Biochemist: The target is a thioesterase, with this sequence: MENLYFDYVLRTRYGETDQMGVIYYGNYPQYLELGRVEWLRSLGISYKEMEKEGVMLPVVSLHIDYKKPAFYDELITIRTQLKELPSSKITFDYQIINEKGEVISTANTTLVFVDVNTWRPVRCPQRILAAIQQKMKS

The starting minibinder is: SAVEEAFERIVERLVKAFRRIKDEEELREFFEEWREVVFDEDDGVTDEEMEERFEEVYEAFKNPDQLEVAALLFILAFFPTEEYAELARRRLQ

In silico complex, binder last:
Amino acid sequence: MENLYFDYVLRTRYGETDQMGVIYYGNYPQYLELGRVEWLRSLGISYKEMEKEGVMLPVVSLHIDYKKPAFYDELITIRTQLKELPSSKITFDYQIINEKGEVISTANTTLVFVDVNTWRPVRCPQRILAAIQQKMKS
Amino acid sequence: SAVEEAFERIVERLVKAFRRIKDEEELREFFEEWREVVFDEDDGVTDEEMEERFEEVYEAFKNPDQLEVAALLFILAFFPTEEYAELARRRLQ
Repeated sequence: MENLYFDYVLRTRYGETDQMGVIYYGNYPQYLELGRVEWLRSLGISYKEMEKEGVMLPVVSLHIDYKKPAFYDELITIRTQLKELPSSKITFDYQIINEKGEVISTANTTLVFVDVNTWRPVRCPQRILAAIQQKMKS
Repeated sequence: SAVEEAFERIVERLVKAFRRIKDEEELREFFEEWREVVFDEDDGVTDEEMEERFEEVYEAFKNPDQLEVAALLFILAFFPTEEYAELARRRLQ
């Protein structure tokens, strides 16, 4: 797979930290969600439009490796990358990168395309697959 | 929280989906579709383990008043994120 990634930058907040000023690890899934939402948006695809077309994208697996702490009021980069072309599943790899350029966490999520009414798995919508393939040509 | 809201939406969708499923055979087809997408041989989930998970879901599915229980058990079977599993287990107590 060609290197299809998107960097989303956010600033951590005090409410996301413990008493030592370290970001509570329970906030990391939220950061990953922001990364993949913006990854899709960079291709012109929003979750809201997918739902209007009758498709949802629930998470079925999530793995996070914590390497170094993050601190409040820091800029962190959520680097989101497509692992392989989607089928009924779409899989993302993530790096969370601090201001020093250090990778502080890595992660992987797998999501399944489902019909919103039947909750049955479906293949990746053709519009989404086409957008991914068009980006790969660039 | 956003996680709890997402969880509640999944539960509501699963209950709605279960109401559309007519019988045990259709529920098995639904279960098998999810199994084929979510798991492979390397995940270590055996036929016997999946049958046990199916039987738990089916036992609740048979009672229309227990479709939420069936949905929670389905989430435990296929959506094994730590947060969803904890939320599901708390509601099943």

All structures and binding effects we discuss are predicted by computation, not measured at the bench.

What does R9V/F79Y/L87M do to the binder?

Structural biologist: It is predicted to be beneficial and becomes the working design. Binder position 9 trades a salt bridge with target Glu51 for packing against Met56. In a binder loop, Tyr79 keeps the phenylalanine's contact with target Val60, loses Pro58 and adds a hydrogen bond to Trp119, plausibly through its new hydroxyl. Binder position 87 has no stable contact before or after. No single mutation can take the credit.

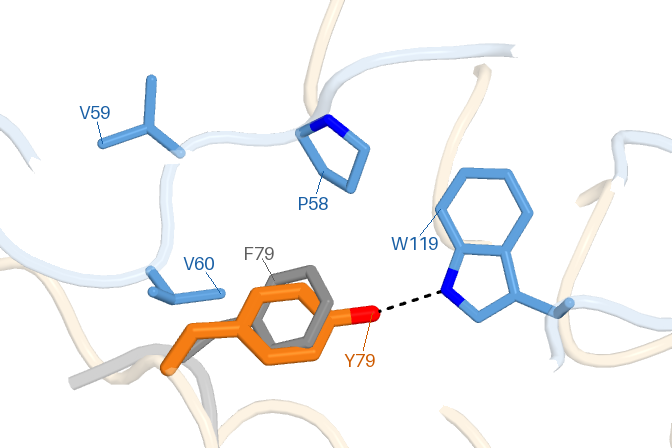
F79Y is shown with the old side chain gray, the new one orange, and target Pro58, Val59, Val60 and Trp119 blue. The close-ups each come from a single predicted structure, whose polar contacts are dashed; the description keeps to bonds found in a majority of the models.

Biochemist: What about E33Y/V37D/V38D, in the binder's second helix?

Structural biologist: Predicted affinity decreases sharply, so the mutations are dropped. Tyr33 still lies against target Arg120 but cannot form the glutamate's salt bridge. Val37 nestled among target Ser88, Lys89, Val112 and Pro121, whereas Asp37 only hydrogen-bonds to Ser88. Position 38 remains peripheral, and the first helix loses contacts too. Putting charge against a partly nonpolar patch is probably costly.

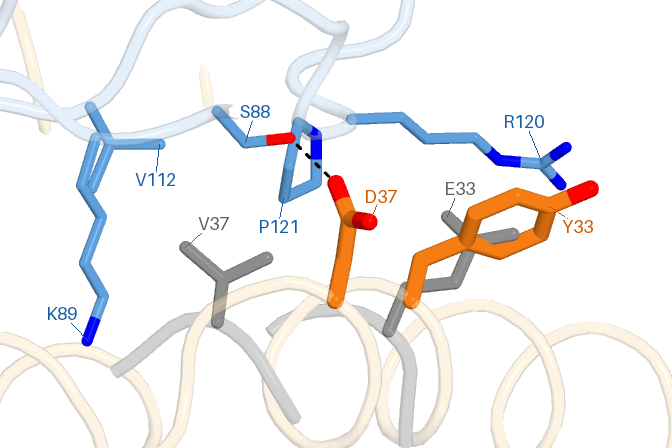
V37D and E33Y are shown with target Ser88, Lys89, Val112, Arg120 and Pro121.

Biochemist: And V9W/A17Y/E29W?

Structural biologist: That design is a far poorer predicted binder and is set aside. In the working design, Val9 touches target Met56, Ala17 touches target Thr118, and Glu29 grazes target Arg120. The aromatic replacements may be too bulky, but the model cannot place this binder reliably, so there are no new contacts to interpret.

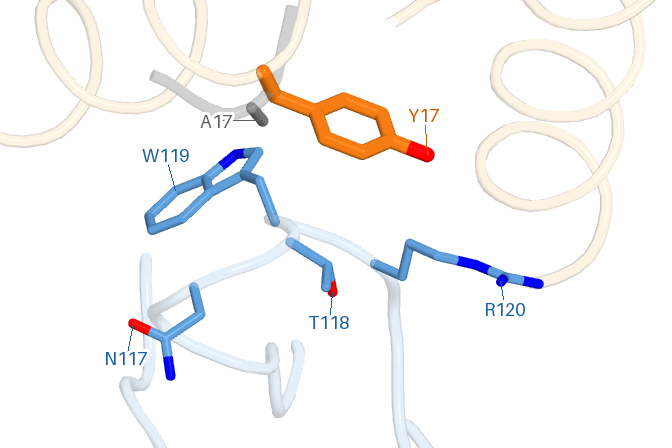
A17Y is shown with target Asn117, Thr118, Trp119 and Arg120.

Biochemist: How does F30Y/V37W fare?

Structural biologist: It is much less likely to bind, by the model, and is also discarded. Binder Phe30 normally rests against target Trp119 and Arg120, while Val37 fits beside target Val112 and Pro121. Tryptophan could overfill the valine's site, though without a trustworthy binding geometry that is conjecture.

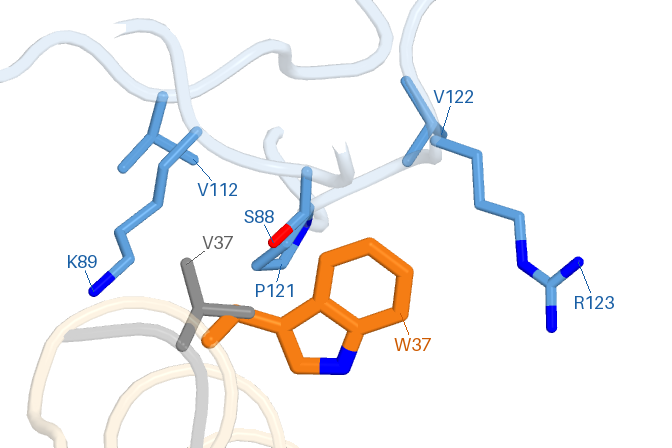
V37W is shown with target Ser88, Lys89, Val112, Pro121, Val122 and Arg123.

Biochemist: What happens with A17K/R20K, in the first helix?

Structural biologist: It is expected to reduce affinity greatly, so the working design stands. Lys17 keeps alanine's contact with target Thr118 and hydrogen-bonds to its backbone, but brings positive charge close to target Arg120, which loses its salbridge with binder Glu26. Lys20 only skims target Asn117, where arginine packed. Repulsion may outweigh the added hydrogen bond.

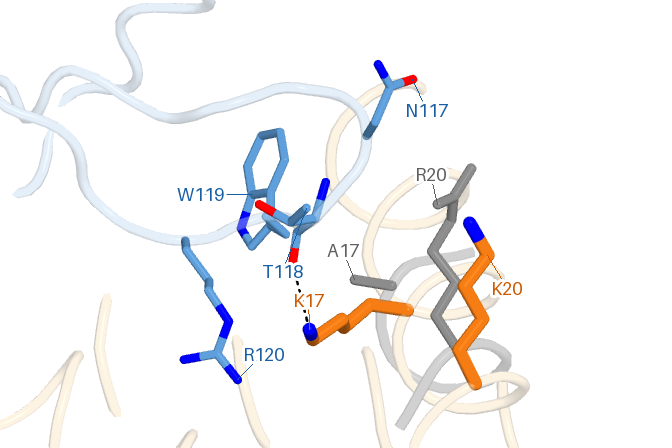
A17K and R20K are shown with target Asn117, Thr118, Trp119 and Arg120.

Biochemist: And R20Q/E26S?

Structural biologist: The pair is predicted to be neutral and is not kept. Gln20 replaces packing against target Asn117 with a hydrogen bond to its backbone. Ser26 gives up the salt bridge to target Arg120, and binder Val37 stops packing against target Lys89. Gains and losses may cancel, or these contacts may matter little.

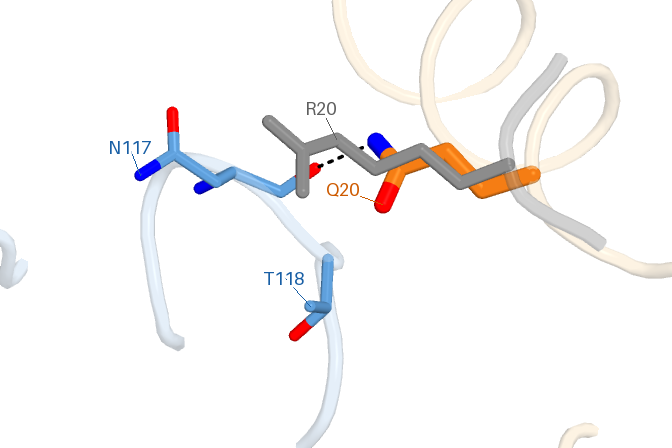
R20Q is shown with target Asn117 and Thr118.

Biochemist: What do the loop mutations F39I/P80Q do?

Structural biologist: Predicted affinity increases, and both enter the working design. Binder Pro80 had no stable contact, but Gln80 packs against target Ser61 and forms a backbone-to-backbone hydrogen bond with Val60. Proline lacks an amide hydrogen and restricts the chain, so replacing it may help the loop pair with this target strand. Binder Trp34 also reaches Val60, while Arg13 leaves target Met56. Position 39 has no lasting contact either way, though it could contribute indirectly.

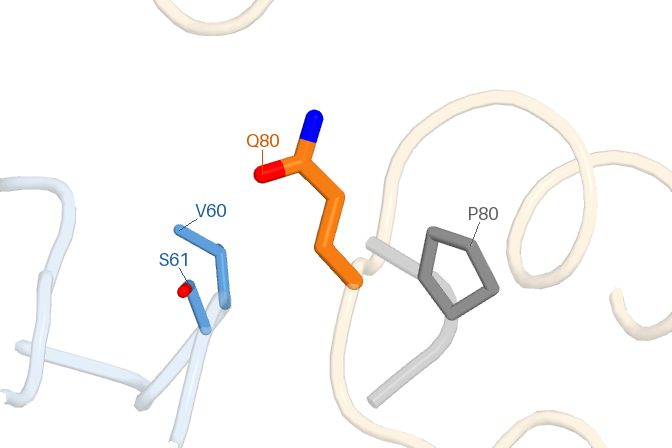
P80Q is shown with target Val60 and Ser61, the old binder superimposed on the new pose.

Biochemist: How about R13Y/L14V/V37R?

Structural biologist: That combination is predicted to be deleterious and is left behind. Tyr13 packs against target Met56, Val116 and Trp119, but lacks arginine's salt bridge to Glu51 and hydrogen bond to the Val116 backbone. Binder position 14 still touches Trp119. Arg37 loses valine's contacts with target Lys89 and Val112 and sits near target Arg123, suggesting both poorer fit and repulsion.

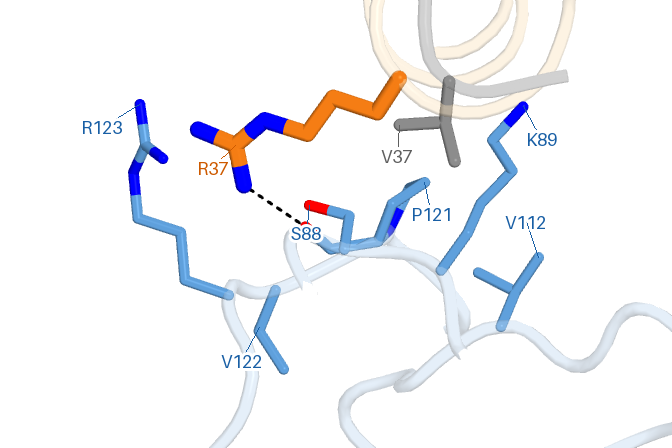
V37R is shown with target Ser88, Lys89, Val112, Pro121, Val122 and Arg123.

Biochemist: What comes of E26Q/D40R/Q80I?

Structural biologist: It gives a poorer predicted binder, so nothing carries forward. The salt bridges from binder Glu26 to target Arg120 and from binder Asp40 to target Lys89 both disappear. Ile80 touches target Val60 without glutamine's backbone hydrogen bond, and binder Trp34 loses Val60. The polar losses may add up, but their shares cannot be separated.

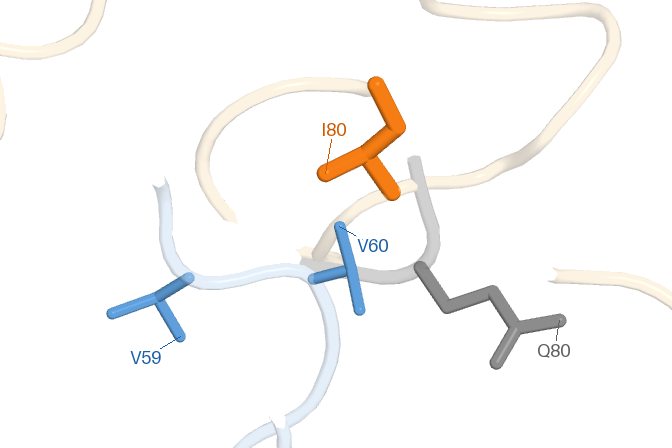
Q80I is shown with target Val59 and Val60, the old binder superimposed on the new pose.

Biochemist: And Y79D/Y84F?

Structural biologist: Predicted affinity decreases, and both tyrosines stay. Binder Tyr79 lies against target Val59 and Val60 and hydrogen-bonds to Trp119. Aspartate does none of this, probably being too short and too polar for the valines. Binder position 84 loses only a glancing contact with Val59.

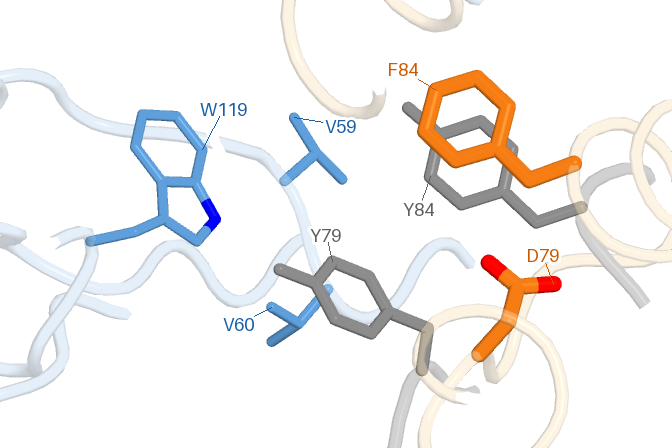
Y79D and Y84F are shown with target Val59, Val60 and Trp119.

Biochemist: What is the effect of R13M/L14I?

Structural biologist: Predicted affinity is essentially unchanged, and the working design stays. Met13 packs against target Val116 and Trp119 without arginine's salt bridge or hydrogen bond, so those polar contacts look dispensable. Ile14 touches target Trp119 as leucine did.

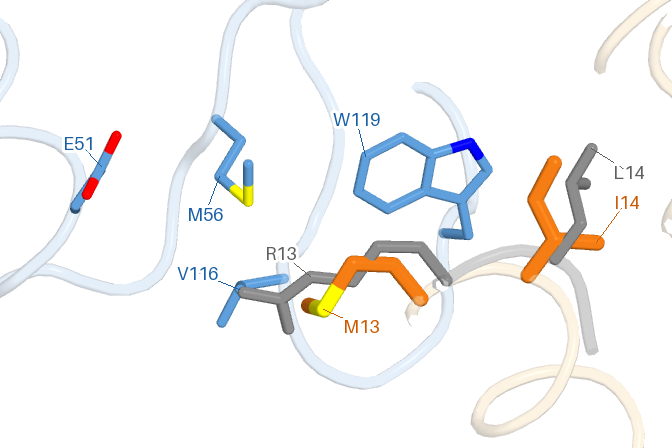
R13M and L14I are shown with target Glu51, Met56, Val116 and Trp119.

Biochemist: And R13M/E26L?

Structural biologist: This is also predicted to be neutral and is not adopted. Met13 behaves as before, Leu26 forfeits the salt bridge to target Arg120, and binder Thr81 slips off target Leu62. The contacts do not explain why these losses are tolerated.

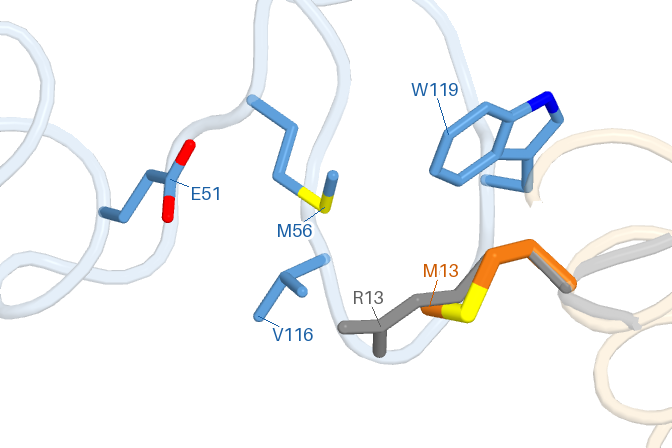
R13M is shown with target Glu51, Met56, Val116 and Trp119.

Biochemist: How does L14F/Q80M compare?

Structural biologist: By the model, it is about as likely to bind as the working design, which is retained. Phe14 preserves the contact with target Trp119. Met80 touches target Val60 but loses the backbone hydrogen bond, and binder Val3, Ile10 and Trp34 lose some packing. Meanwhile binder Thr81 gains target Val59, Val60 and Ser61, which may compensate.

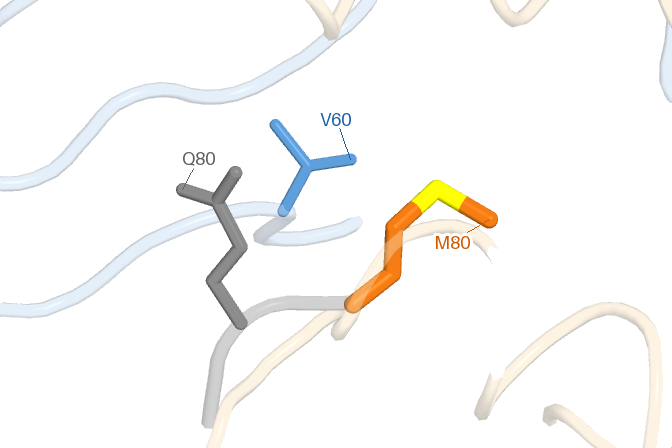
Q80M is shown with target Val60, the old binder superimposed on the new pose.

Biochemist: What about E26D/E29D?

Structural biologist: It is expected to leave affinity much the same, so the glutamates remain. Asp26 still forms the salt bridge with target Arg120, and binder position 29 still only brushes that arginine. Shorter acids appear to serve equally well here.

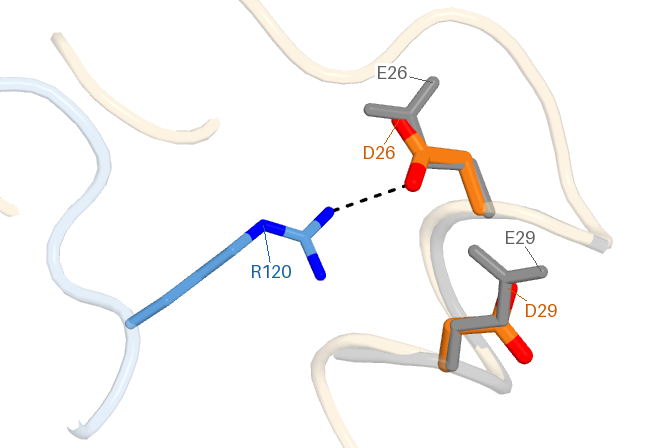
E26D and E29D are shown with target Arg120.

Biochemist: What does R13M/T81V do?

Structural biologist: It is expected to enhance affinity and becomes the working design. Of arginine's contacts, Met13 retains only target Trp119. Val81 packs against target Ser61 as well as Leu62, which threonine already touched, and binder Gln80 gains a backbone-to-backbone hydrogen bond with Leu62. Swapping a hydroxyl for a methyl may seat the loop better along the strand. The earlier neutral designs containing R13M hint that T81V matters, but it is never tested alone.

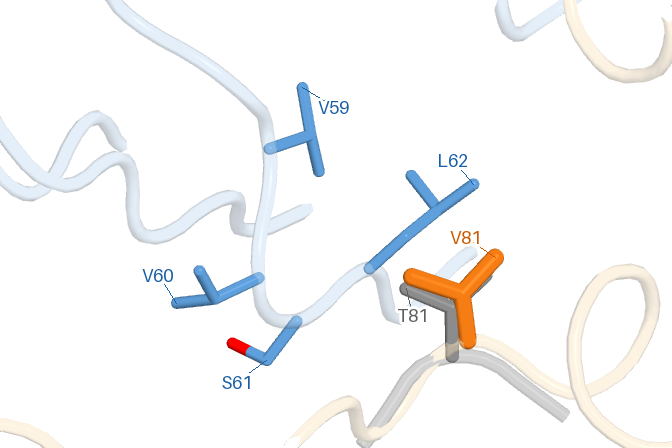
T81V is shown with target Val59, Val60, Ser61 and Leu62.

Biochemist: And E26F/V81A?

Structural biologist: The pair is predicted to be deleterious and is dropped. Phe26 cannot form the salt bridge to target Arg120. Ala81 scarcely reaches the strand that valine packed against, and binder Gln80 loses its hydrogen bond to target Leu62. Since other designs tolerate losing that salt bridge, I suspect the smaller side chain at 81, although phenylalanine's bulk could contribute.

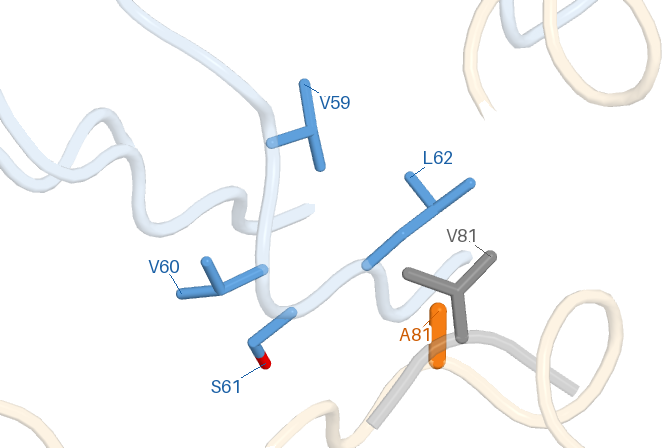
V81A is shown with target Val59, Val60, Ser61 and Leu62.

Biochemist: Which design is best overall?

Structural biologist: The one carrying R9V/R13M/F39I/F79Y/P80Q/T81V/L87M. It is a far better predicted binder than the start, with a confidently modelled interface. Its sequence is: SAVEEAFEVIVEMLVKAFRRIKDEEELREFFEEWREVVIDEDDGVTDEEMEERFEEVYEAFKNPDQLEVAALLFILAFYQVEEYAEMARRRLQ

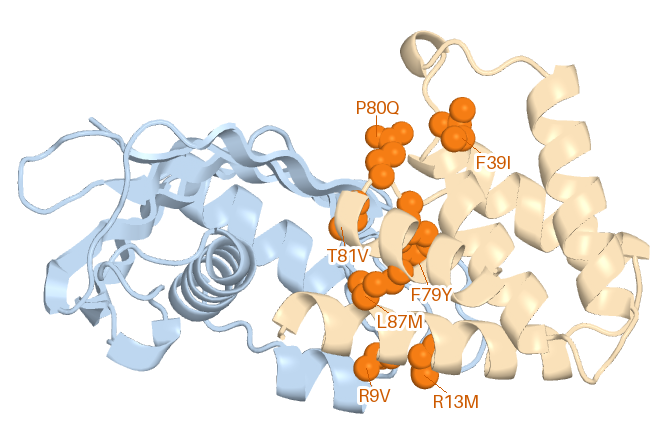
The whole final complex is shown with the target pale blue, the binder pale orange and side chains that differ from the start as orange spheres.

Biochemist: So what does this target want from a binder?

Structural biologist: The predictions favor nonpolar packing around target Trp119, supplied by binder Met13, Leu14, Phe30 and Trp34. Positions 13 and 14 tolerate some variety. Trp34, never mutated, also spans target Val60, Val112, Val114 and Pro121, with a compact valine beside it at binder position 37.

Along the target strand at Val60 to Leu62, they favor a binder loop with tyrosine at 79, a residue such as glutamine that pairs its backbone at 80, and valine at 81. Binder Glu26 and Glu33 complement target Arg120, and binder Asp40 complements target Lys89, though the acid at 26 is replaceable.

The warnings all come from combined mutations, but the predictions argue against charge or bulk at binder position 37, a large or positive side chain at 17, removing the acids at 33 and 40, and shrinking 79 or 81.